# Reading the interface between an antibody Fv and P-II

The target was nitrogen regulatory protein P-II from Thermodesulfobacteriota.

Target sequence: MKAILIFYHVEYDEDLMAILEKTGIKAYSRLERVLGKGKHSEPRLDTSVWPGFNSALIIATEEEEKREKFLEELKKYTNKLKGKGICVFILPLERII

Starting antibody Fv: VH: QVQLQESGPGLVKPSETLSLTCTVSGFNIRYASLHWVRQAPGKGLEWLGVIYSNGETSYNTPFTSRLTISVDTSKNQFSLKLSSVTAADTAVYYCARYRPYEGSHWGQGTLVTVSS VL: EIVLTQSPDFQSVTPKEKVTITCRASQSVDTFLHWYQQKPDQSPKLLIKHASELISGIPSRFSGSGSGTDFTLTINSLEAEDAATYYCQQSYRLPYTFGQGTKLEIK

Structure prediction before any mutation:
């Protein structure tokens, strides 16, 4: 079982929500504003490459077919962006209570 | 298909409030960030501000006391209000669906003239 | 505020010739620099995103290059329909800013 964590610039919110809808993911958590710092010039709030702020999306679902479909669409999307402004983590998930 | 269309009165009197709407389709306004840009006749482009998907706004410094950008998701509209206008605010006003990495998609613009 | 300075302000060009327009930023904008074409009474149209990435549907005679502070838009074989005003725009830091524009006319 896997969880998907996505940190992204707020201006990509629309595209990520569209991918969720297209792939039928209905259970997720969206953190509207997050702070973060990376060692590879990740986006930052007031000095980042992009104005605005970062958001996060957490997807933990037992519907593995939908998760894999979402990951396929997400990979197409991130390839189009060349990874700019979006950071994706796929984590093992022990259980959902 | 993405569409943006500005609308509002073409003439506004000095000292009054300029009010415009941008009607959108082809994307979900609830999750969009939307920008306003203007162009005075014969002049270049000037960025006014943005409203983000969470409702937060950021305005260009000269406009922070006069500008309000808002959204009405039930009508697929966002709005611009610019108070205390002068002749210097005469311009074509554009709304734009803009993302820093991707560039922008613009409405066709609407001319607003500030004149007695 | 990041100032973008374009050169030239105006250029009259013979069809089929190569045209080069430059944009210089007052501080680095990395590659977050975009090029727009604006014809009279029309909204700006995106040509090049992210310094060098050609937008789908834009003719391949358009190309962009540069990073940091110095950027170039090139039209390799000018066509009559390319007569327009061209703007660079940075999206690296608010406020977004535009260059003053370069007007191209056909001889």
């Amino acid at each position: 079982m896997k969880a998907i964590l996505i940190f992204y610039h707020v201006e990509y919110d629309e595209d990520l929500m569209a991918i969720l809808e297209k792939t039928g993911i209905k259970a997720y958590s969206r953190l509207e504003r997050v702070l973060g710092k990376g060692k590879h010039s990740e986006p930052r709030l007031d000095t980042s490459v992009w104005p605005g702020f970062n958001s996060a999306l957490i997807i933990a679902t037992e519907e593995e077919e939908k998760r894999e479909k979402f990951l396929e669409e997400l990979k197409k999307y991130t390839n189009k962006l060349k990874g700019k402004g979006i950071c994706v983590f796929i984590l093992p998930l022990e259980r959902i209570i | 298909q993405v569409q943006l269309q500005e609308s509002g009165p073409g003439l506004v009197k000095p000292s009054e409030t300029l009010s415009l709407t941008c009607t959108v389709s082809g994307f979900n306004i609830r999750y969009a960030s939307l920008h306003w840009v203007r162009q005075a006749p014969g002049k270049g482009l000037e960025w006014l501000g943005v409203i983000y998907s969470n409702g937060e706004t950021s305005y260009n410094t000269p406009f922070t006391s006069r500008l309000t950008i808002s959204v009405d998701t039930s009508k697929n509209q966002f709005s611009l209000k610019l108070s205390s206008v002068t002749a210097a605010d005469t311009a074509v006003y554009y709304c734009a669906r803009y993302r820093p990495y991707e560039g922008s998609h613009w409405g066709q613009g609407t001319l607003v003239t500030v004149s007695s | 505020e990041i100032v973008l300075t374009q050169s030239p302000d105006f250029q009259s060009v013979t069809p089929k010739e190569k045209v080069t327009i430059t944009c210089r930023a007052s501080q680095s904008v990395d590659t977050f620099l975009h090029w727009y074409q604006q014809k009279p009474d029309q909204s700006p149209k995106l040509l090049i995103k992210h310094a060098s990435e050609l937008i789908s549907g834009i003719p391949s005679r358009f190309s962009g290059s540069g990073s940091g502070t110095d950027f170039t838009l090139t039209i390799n074989s000018l066509e009559a329909e390319d007569a327009a005003t061209y703007y660079c725009q940075q999206s690296y830091r608010l406020p977004y800013t535009f260059g003053q524009g370069t007007k191209l006319e056909i001889k």

The site included an acidic helical stretch (Glu11, Asp13, Glu14, Asp15), a patch where Leu81 lay among lysines, and a segment around Trp50 and Pro51. Target residues carry no prefix here, while H: and L: mark the binder's heavy and light chains, each numbered sequentially. Every structure, and every verdict on binding, was computed rather than measured. The starting Fv served as the first lead.

## Mutant 1

Change: H:asparagine 28 to histidine, H:asparagine 54 to tyrosine and H:arginine 99 to asparagine. H:Asn28 had grazed Glu14, H:Asn54 had rested against Glu32 and Phe53, and H:Arg99 had contacted Glu11 and Tyr12 while forming a salt bridge with Asp15. Predicted hold on the target: looser.

No reliable pose emerged, but losing a positive charge beside the acidic helix was a plausible cause.

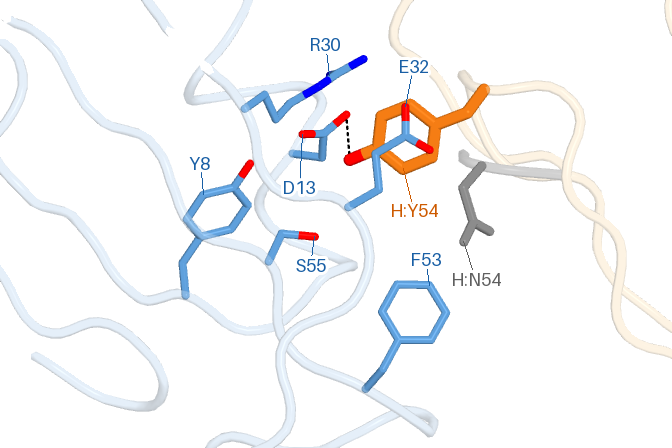
H:asparagine 54 to tyrosine near Glu32 and Phe53, with the old side chain gray, the new one orange and target residues blue. Here and below, any dashes link polar atoms that lie close in one sampled model; the text follows the consensus of the predictions, so the two can differ.

## Mutant 2

The mutations were H:tyrosine 31 to phenylalanine, H:serine 53 to threonine and H:glutamate 102 to isoleucine. H:Tyr31 had lain against Asp13, Glu14, Met17 and Arg30, sharing a backbone hydrogen bond with Glu14. H:Ser53 had hydrogen-bonded to Asp13, and H:Glu102 had brushed Tyr12 and Leu81. The short version: likely worse binding.

The binder could not be placed with confidence. The first two mutations, though conservative, may have disturbed the polar fit around Asp13.

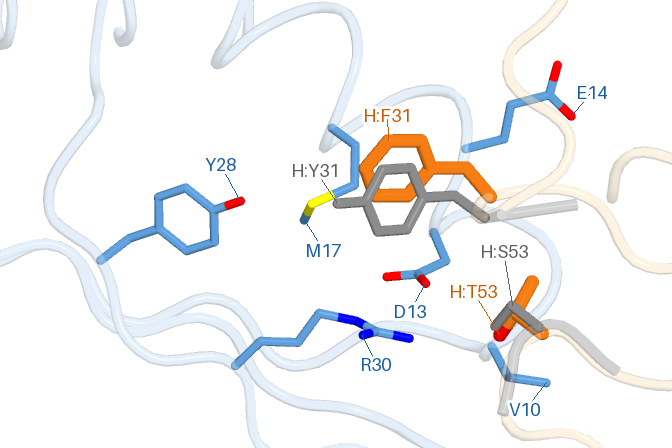
H:tyrosine 31 to phenylalanine and H:serine 53 to threonine, overlaid on the earlier pose near Asp13, Glu14 and Met17.

## Mutant 3

This mutant combined H:tyrosine 31 to valine, H:tyrosine 52 to alanine and H:arginine 97 to tyrosine. H:Tyr31 had leaned on the acidic helix, H:Tyr52 had covered Val10, Glu11, Gly52 and Phe53, and H:Arg97 had paired with Glu14 and Asp15. Modeling suggested much looser binding than the current lead's.

There was no trustworthy pose. Removing two aromatic rings and a complementary charge probably cost both packing and attraction.

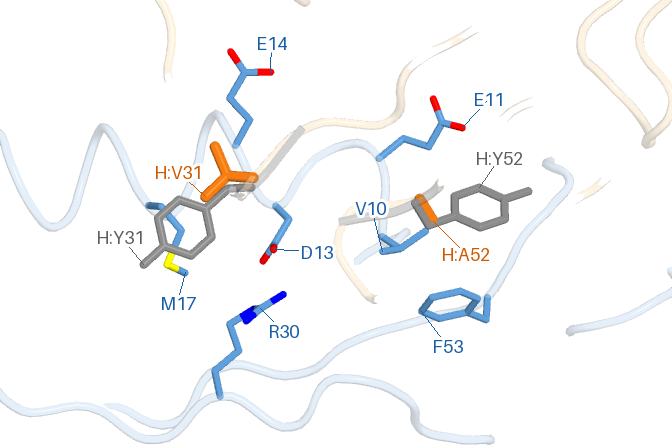
H:tyrosine 31 to valine and H:tyrosine 52 to alanine, overlaid on the earlier pose near Val10, Glu11 and Glu14.

## Mutant 4

Next came H:arginine 30 to lysine, H:tyrosine 101 to leucine and L:serine 91 to glycine. H:Arg30 had lacked a steady partner, H:Tyr101 had met Leu81 and Lys84, and L:Ser91 had grazed Pro51. Predicted affinity turned out about unchanged, and the current lead stayed.

In a shifted pose, H:Leu101 lay against Tyr77, Lys80 and Leu81, the L:Gly91 backbone hydrogen-bonded to Arg44, and H:Lys30 remained free. New packing from Ser48 to Trp50 may have offset losses at Glu11 and Pro51.

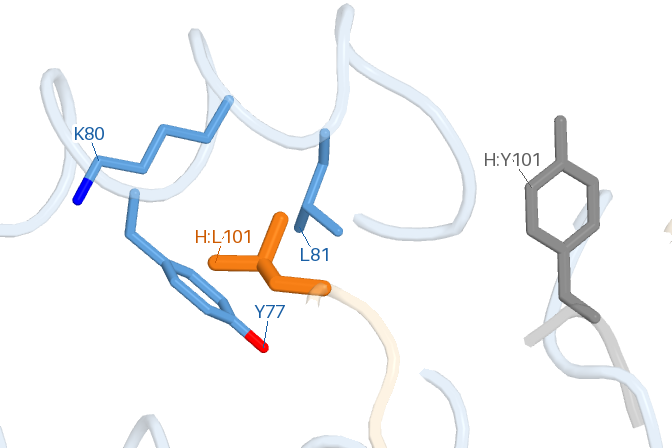
H:tyrosine 101 to leucine near Tyr77, Lys80 and Leu81, with the old binder overlaid on the new pose.

## Mutant 5

The mutations were H:tyrosine 52 to tryptophan, H:tyrosine 98 to asparagine and L:phenylalanine 32 to leucine. H:Tyr52 had covered the patch around Val10, H:Tyr98 had brushed Glu11, and L:Phe32 had rested on Trp50. With these in place, the modeled binder appeared to roughly match the current lead, which was retained.

H:Trp52 kept the tyrosine's partners and added Pro51, H:Asn98 still brushed Glu11, and L:Leu32 lost steady contact. Gain and loss perhaps cancelled.

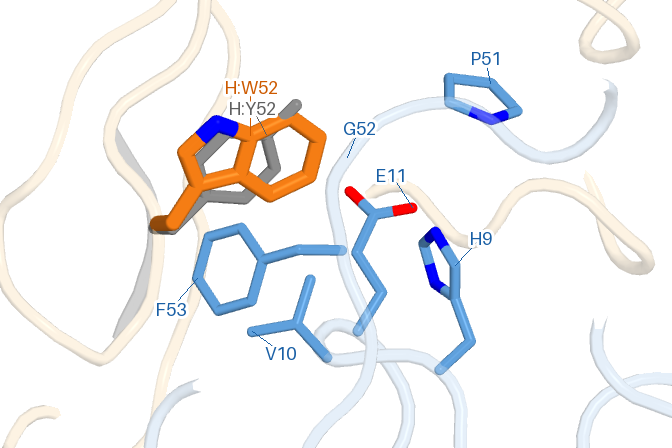
H:tyrosine 52 to tryptophan near Val10, Glu11, Pro51 and Phe53.

## Mutant 6

This mutant carried H:serine 33 to lysine, H:arginine 99 to lysine and L:tyrosine 92 to leucine. H:Ser33 had touched Glu11, H:Arg99 had paired with Asp15, and L:Tyr92 had met Val49. As far as predicted binding went, the combination was strongly detrimental.

No dependable pose explained it. Lysine may have been too long to replace serine, or a poor mimic of arginine's flat, hydrogen-bonding tip.

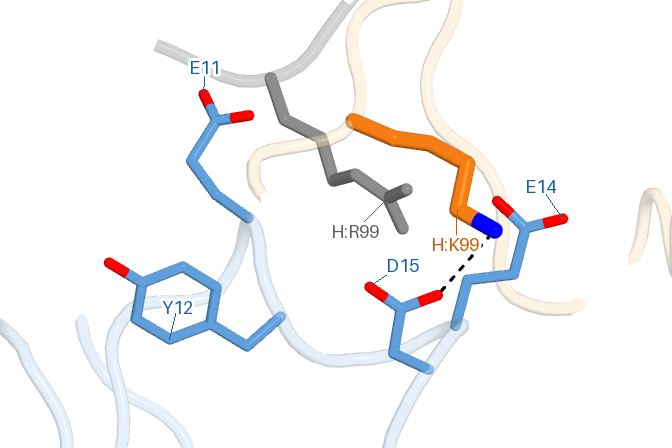
H:arginine 99 to lysine near Glu11, Tyr12 and Asp15.

## Mutant 7

Change: H:tyrosine 31 to lysine, H:tyrosine 101 to tryptophan and L:tyrosine 92 to leucine. These tyrosines had contacted the acidic helix, the Leu81 patch and Val49, respectively. Computed effect on the binder's hold: looser.

The pose was uncertain. Lysine's charge suited the helix in principle, but lost ring packing or tryptophan's bulk may have outweighed it.

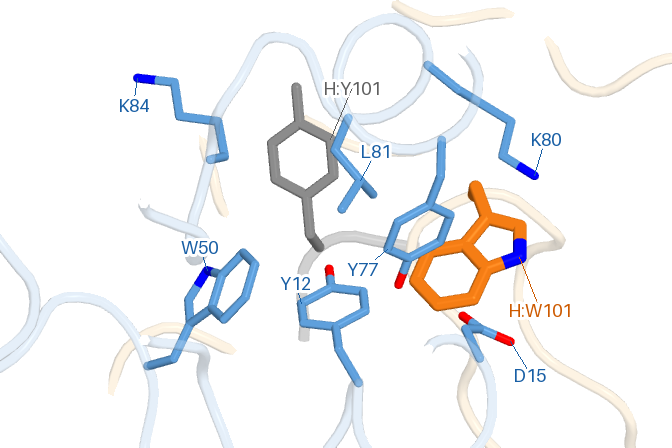
H:tyrosine 101 to tryptophan, overlaid on the earlier pose near Tyr77, Leu81 and Lys84.

## Mutant 8

Here the mutations were H:arginine 99 to isoleucine, H:tyrosine 101 to leucine and L:tyrosine 92 to glutamine. The old partners had included Asp15, Leu81 and Val49, respectively. In short, binding was expected to be worse.

No reliable pose was found. Because H:Leu101 had been tolerated in mutant 4, suspicion fell on the other two mutations, particularly the removal of Asp15's charged partner.

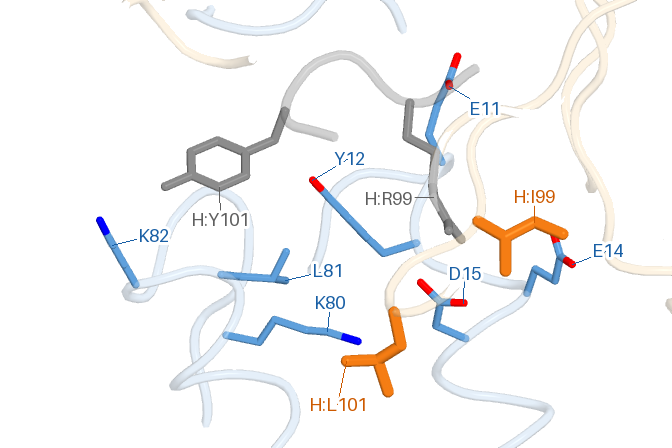
H:tyrosine 101 to leucine and H:arginine 99 to isoleucine, overlaid on the earlier pose near Asp15 and Leu81.

## Mutant 9

This mutant joined H:tyrosine 101 to leucine with L:isoleucine 55 to alanine and L:tyrosine 96 to arginine. H:Tyr101 had touched Leu81 and Lys84, L:Ile55 nothing steadily, and L:Tyr96 Pro51. The modeled complex suggested tighter binding, and all three mutations entered the current lead.

L:Arg96 formed a salt bridge with Glu11, against which H:Tyr98 also settled. H:Leu101 met Tyr77, Lys80 and Leu81, while L:Ala55 stayed free. The new charge pair was an appealing explanation, though it was not tested alone here.

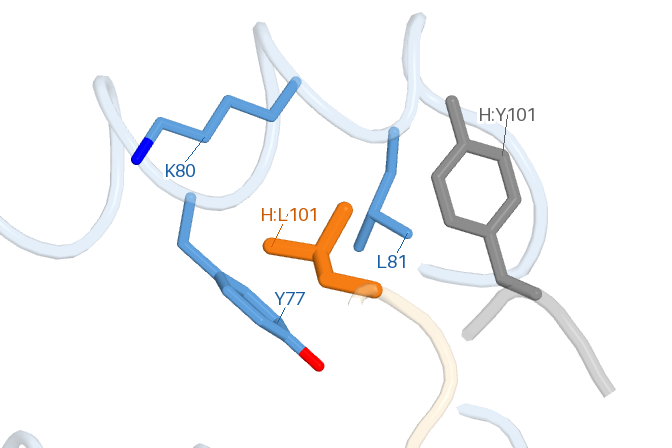
H:tyrosine 101 to leucine beside Tyr77, Lys80 and Leu81, with the old binder overlaid on the new pose.

## Mutant 10

The single mutation L:arginine 96 to glutamate reversed the charge that had paired with Glu11. Computed affinity turned out lower, so the arginine stayed.

L:Glu96 found no steady partner, and other helix contacts disappeared, including the backbone bond from H:Tyr31 to Glu14. Repulsion from Glu11 had probably replaced attraction.

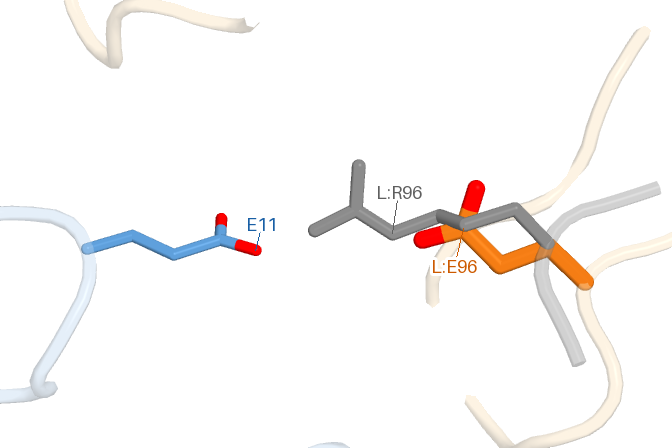
L:arginine 96 to glutamate near Glu11.

## Mutant 11

The mutation H:proline 100 to glutamate replaced a ring that had sat against Glu11 and Tyr12. With it in place, the modeled binder appeared about level with the current lead, and the proline was kept.

H:Glu100 contacted Tyr12, Tyr77 and Leu81, with backbone hydrogen bonds to Asp15 and Lys80. Neighboring H:Leu101 left Lys80 and Leu81 for Asp15, and L:Lys49 approached the like-charged Lys80. The loop seemingly exchanged contacts of similar worth.

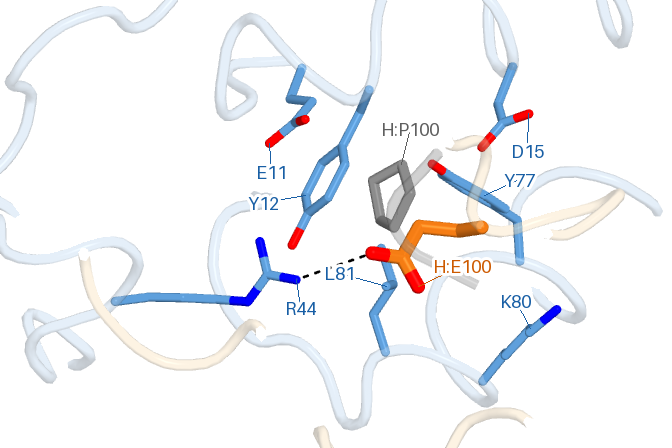
H:proline 100 to glutamate near Tyr12, Asp15, Tyr77 and Lys80.

## Mutant 12

The mutation H:glycine 55 to arginine altered a CDR-H2 position with no steady target contact. As far as predicted binding went, it was beneficial, and this mutant became the current lead.

H:Arg55 made no steady contact either. The pose shifted, bringing H:Arg30 near the target's Arg30 and breaking both the H:His35 hydrogen bond to Glu11 and the L:Asp30 salt bridge with Lys84. These contacts did not explain the gain.

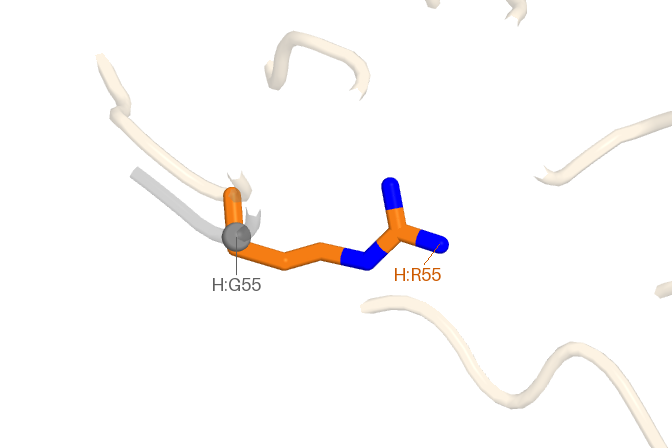
H:glycine 55 to arginine, with no target residue close enough to draw.

## Mutant 13

Change: H:serine 58 to asparagine, H:proline 100 to serine and L:arginine 93 to glycine. H:Ser58 had been free, H:Pro100 had met Glu11 and Tyr12, and L:Arg93 had grazed Ser48. Predicted hold on the target: far looser.

The pose moved, H:Ser100 retained only Tyr12, and H:Asn54 lost its hydrogen bond to the Glu32 backbone. Neither H:Asn58 nor L:Gly93 engaged the target. Serine perhaps gave up proline's packing without the compensating reach of glutamate.

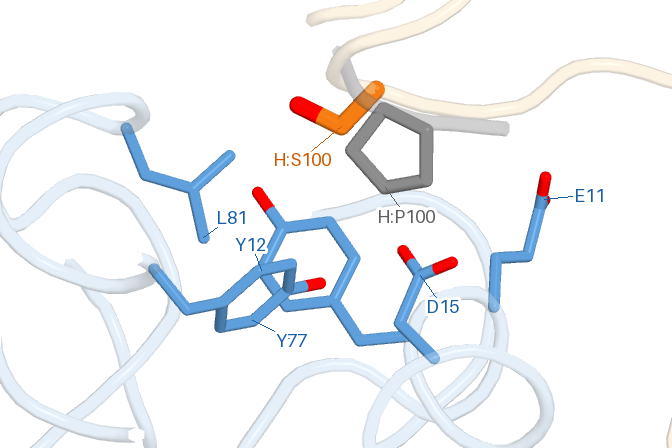
H:proline 100 to serine near Glu11 and Tyr12.

## Mutant 14

H:serine 58 to asparagine and L:arginine 93 to glycine returned, now with H:tyrosine 98 to methionine. That tyrosine had only brushed Glu11 and Glu14. The short version: likely better binding, and all three joined the current lead.

None of the new residues touched the target steadily, but L:His50 settled against Lys80 and L:Glu53 formed a salt bridge with it, suggesting an indirect benefit. The contrast with mutant 13 pointed toward H:Ser100 as that mutant's problem, although the two also differed at H:98.

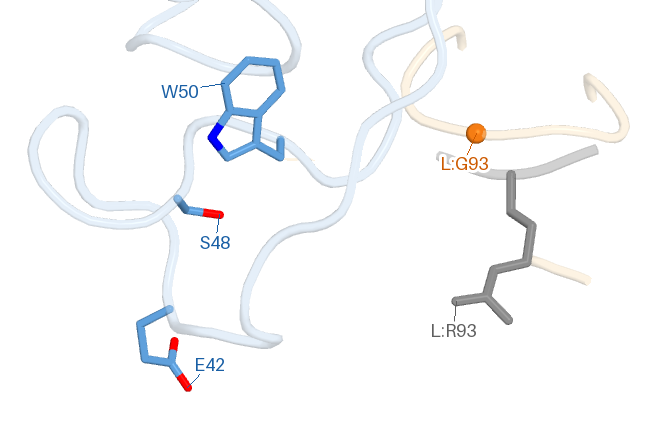
L:arginine 93 to glycine near Glu42, Ser48 and Trp50.

## Mutant 15

The mutations were H:alanine 32 to asparagine, H:arginine 97 to asparagine and L:aspartate 30 to histidine. H:Ala32 had grazed Glu14, while H:Arg97 and L:Asp30 had formed salt bridges with Glu14 and Lys82, respectively. Modeling suggested much looser binding, and the current lead stood.

No credible pose emerged, but removing two charge pairs was the likely cost.

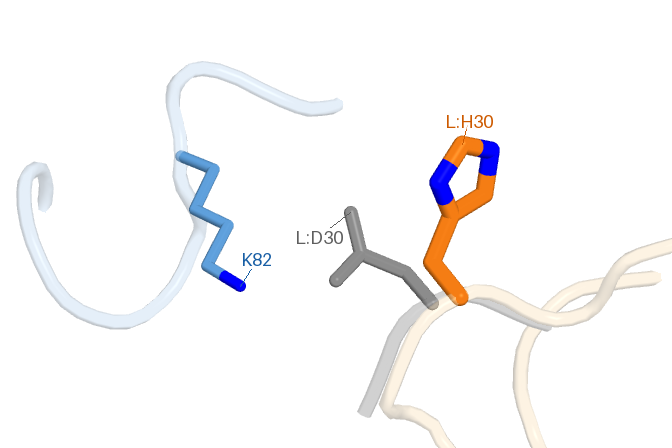
L:aspartate 30 to histidine, overlaid on the earlier pose near Lys82.

## What the predictions favored

Mutant 14 was the best design overall, with a confidently modeled interface and far better predicted binding than the start. It carried H:Arg55, H:Asn58, H:Met98, H:Leu101, L:Ala55, L:Gly93 and L:Arg96.

Final sequence: VH: QVQLQESGPGLVKPSETLSLTCTVSGFNIRYASLHWVRQAPGKGLEWLGVIYSNRETNYNTPFTSRLTISVDTSKNQFSLKLSSVTAADTAVYYCARMRPLEGSHWGQGTLVTVSS VL: EIVLTQSPDFQSVTPKEKVTITCRASQSVDTFLHWYQQKPDQSPKLLIKHASELASGIPSRFSGSGSGTDFTLTINSLEAEDAATYYCQQSYGLPRTFGQGTKLEIK

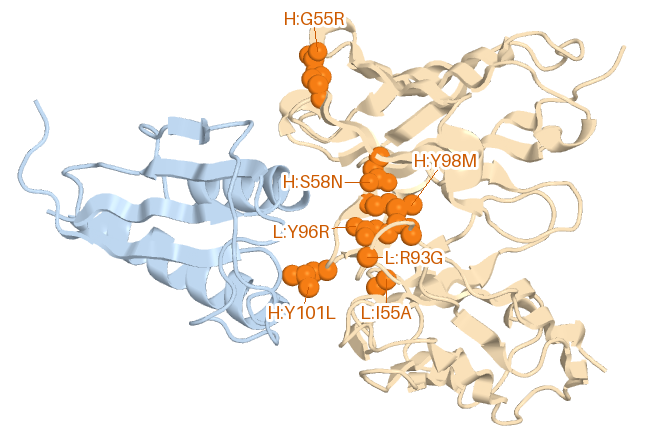
The final complex, with the target pale blue, the binder pale orange and side chains that differ from the start as orange spheres.

The predictions favored charges matched to each patch. Arginines at L:96, H:97 and H:99 met Glu11, Glu14 and Asp15, while acidic side chains at H:56, L:30 and L:53 met Arg33, Lys82 and Lys80. Of these positions, only L:96 was tested alone.

Around those pairs, the favored interface had aromatic rings at H:31 and H:52, small hydrogen-bonding residues at H:53 and H:54, and proline at H:100, where glutamate was also tolerated. H:Leu101, L:Phe32 and L:Tyr92 covered the patch around Leu81 and Lys84. Arginine at H:55 was preferred to glycine despite making no steady contact.

The predictions argued against an acid facing Glu11 from L:96. Less directly, because the mutations came in groups, they also disfavored replacing H:Tyr31, H:Arg97 or H:Arg99, and placing lysine at H:33 or serine at H:100.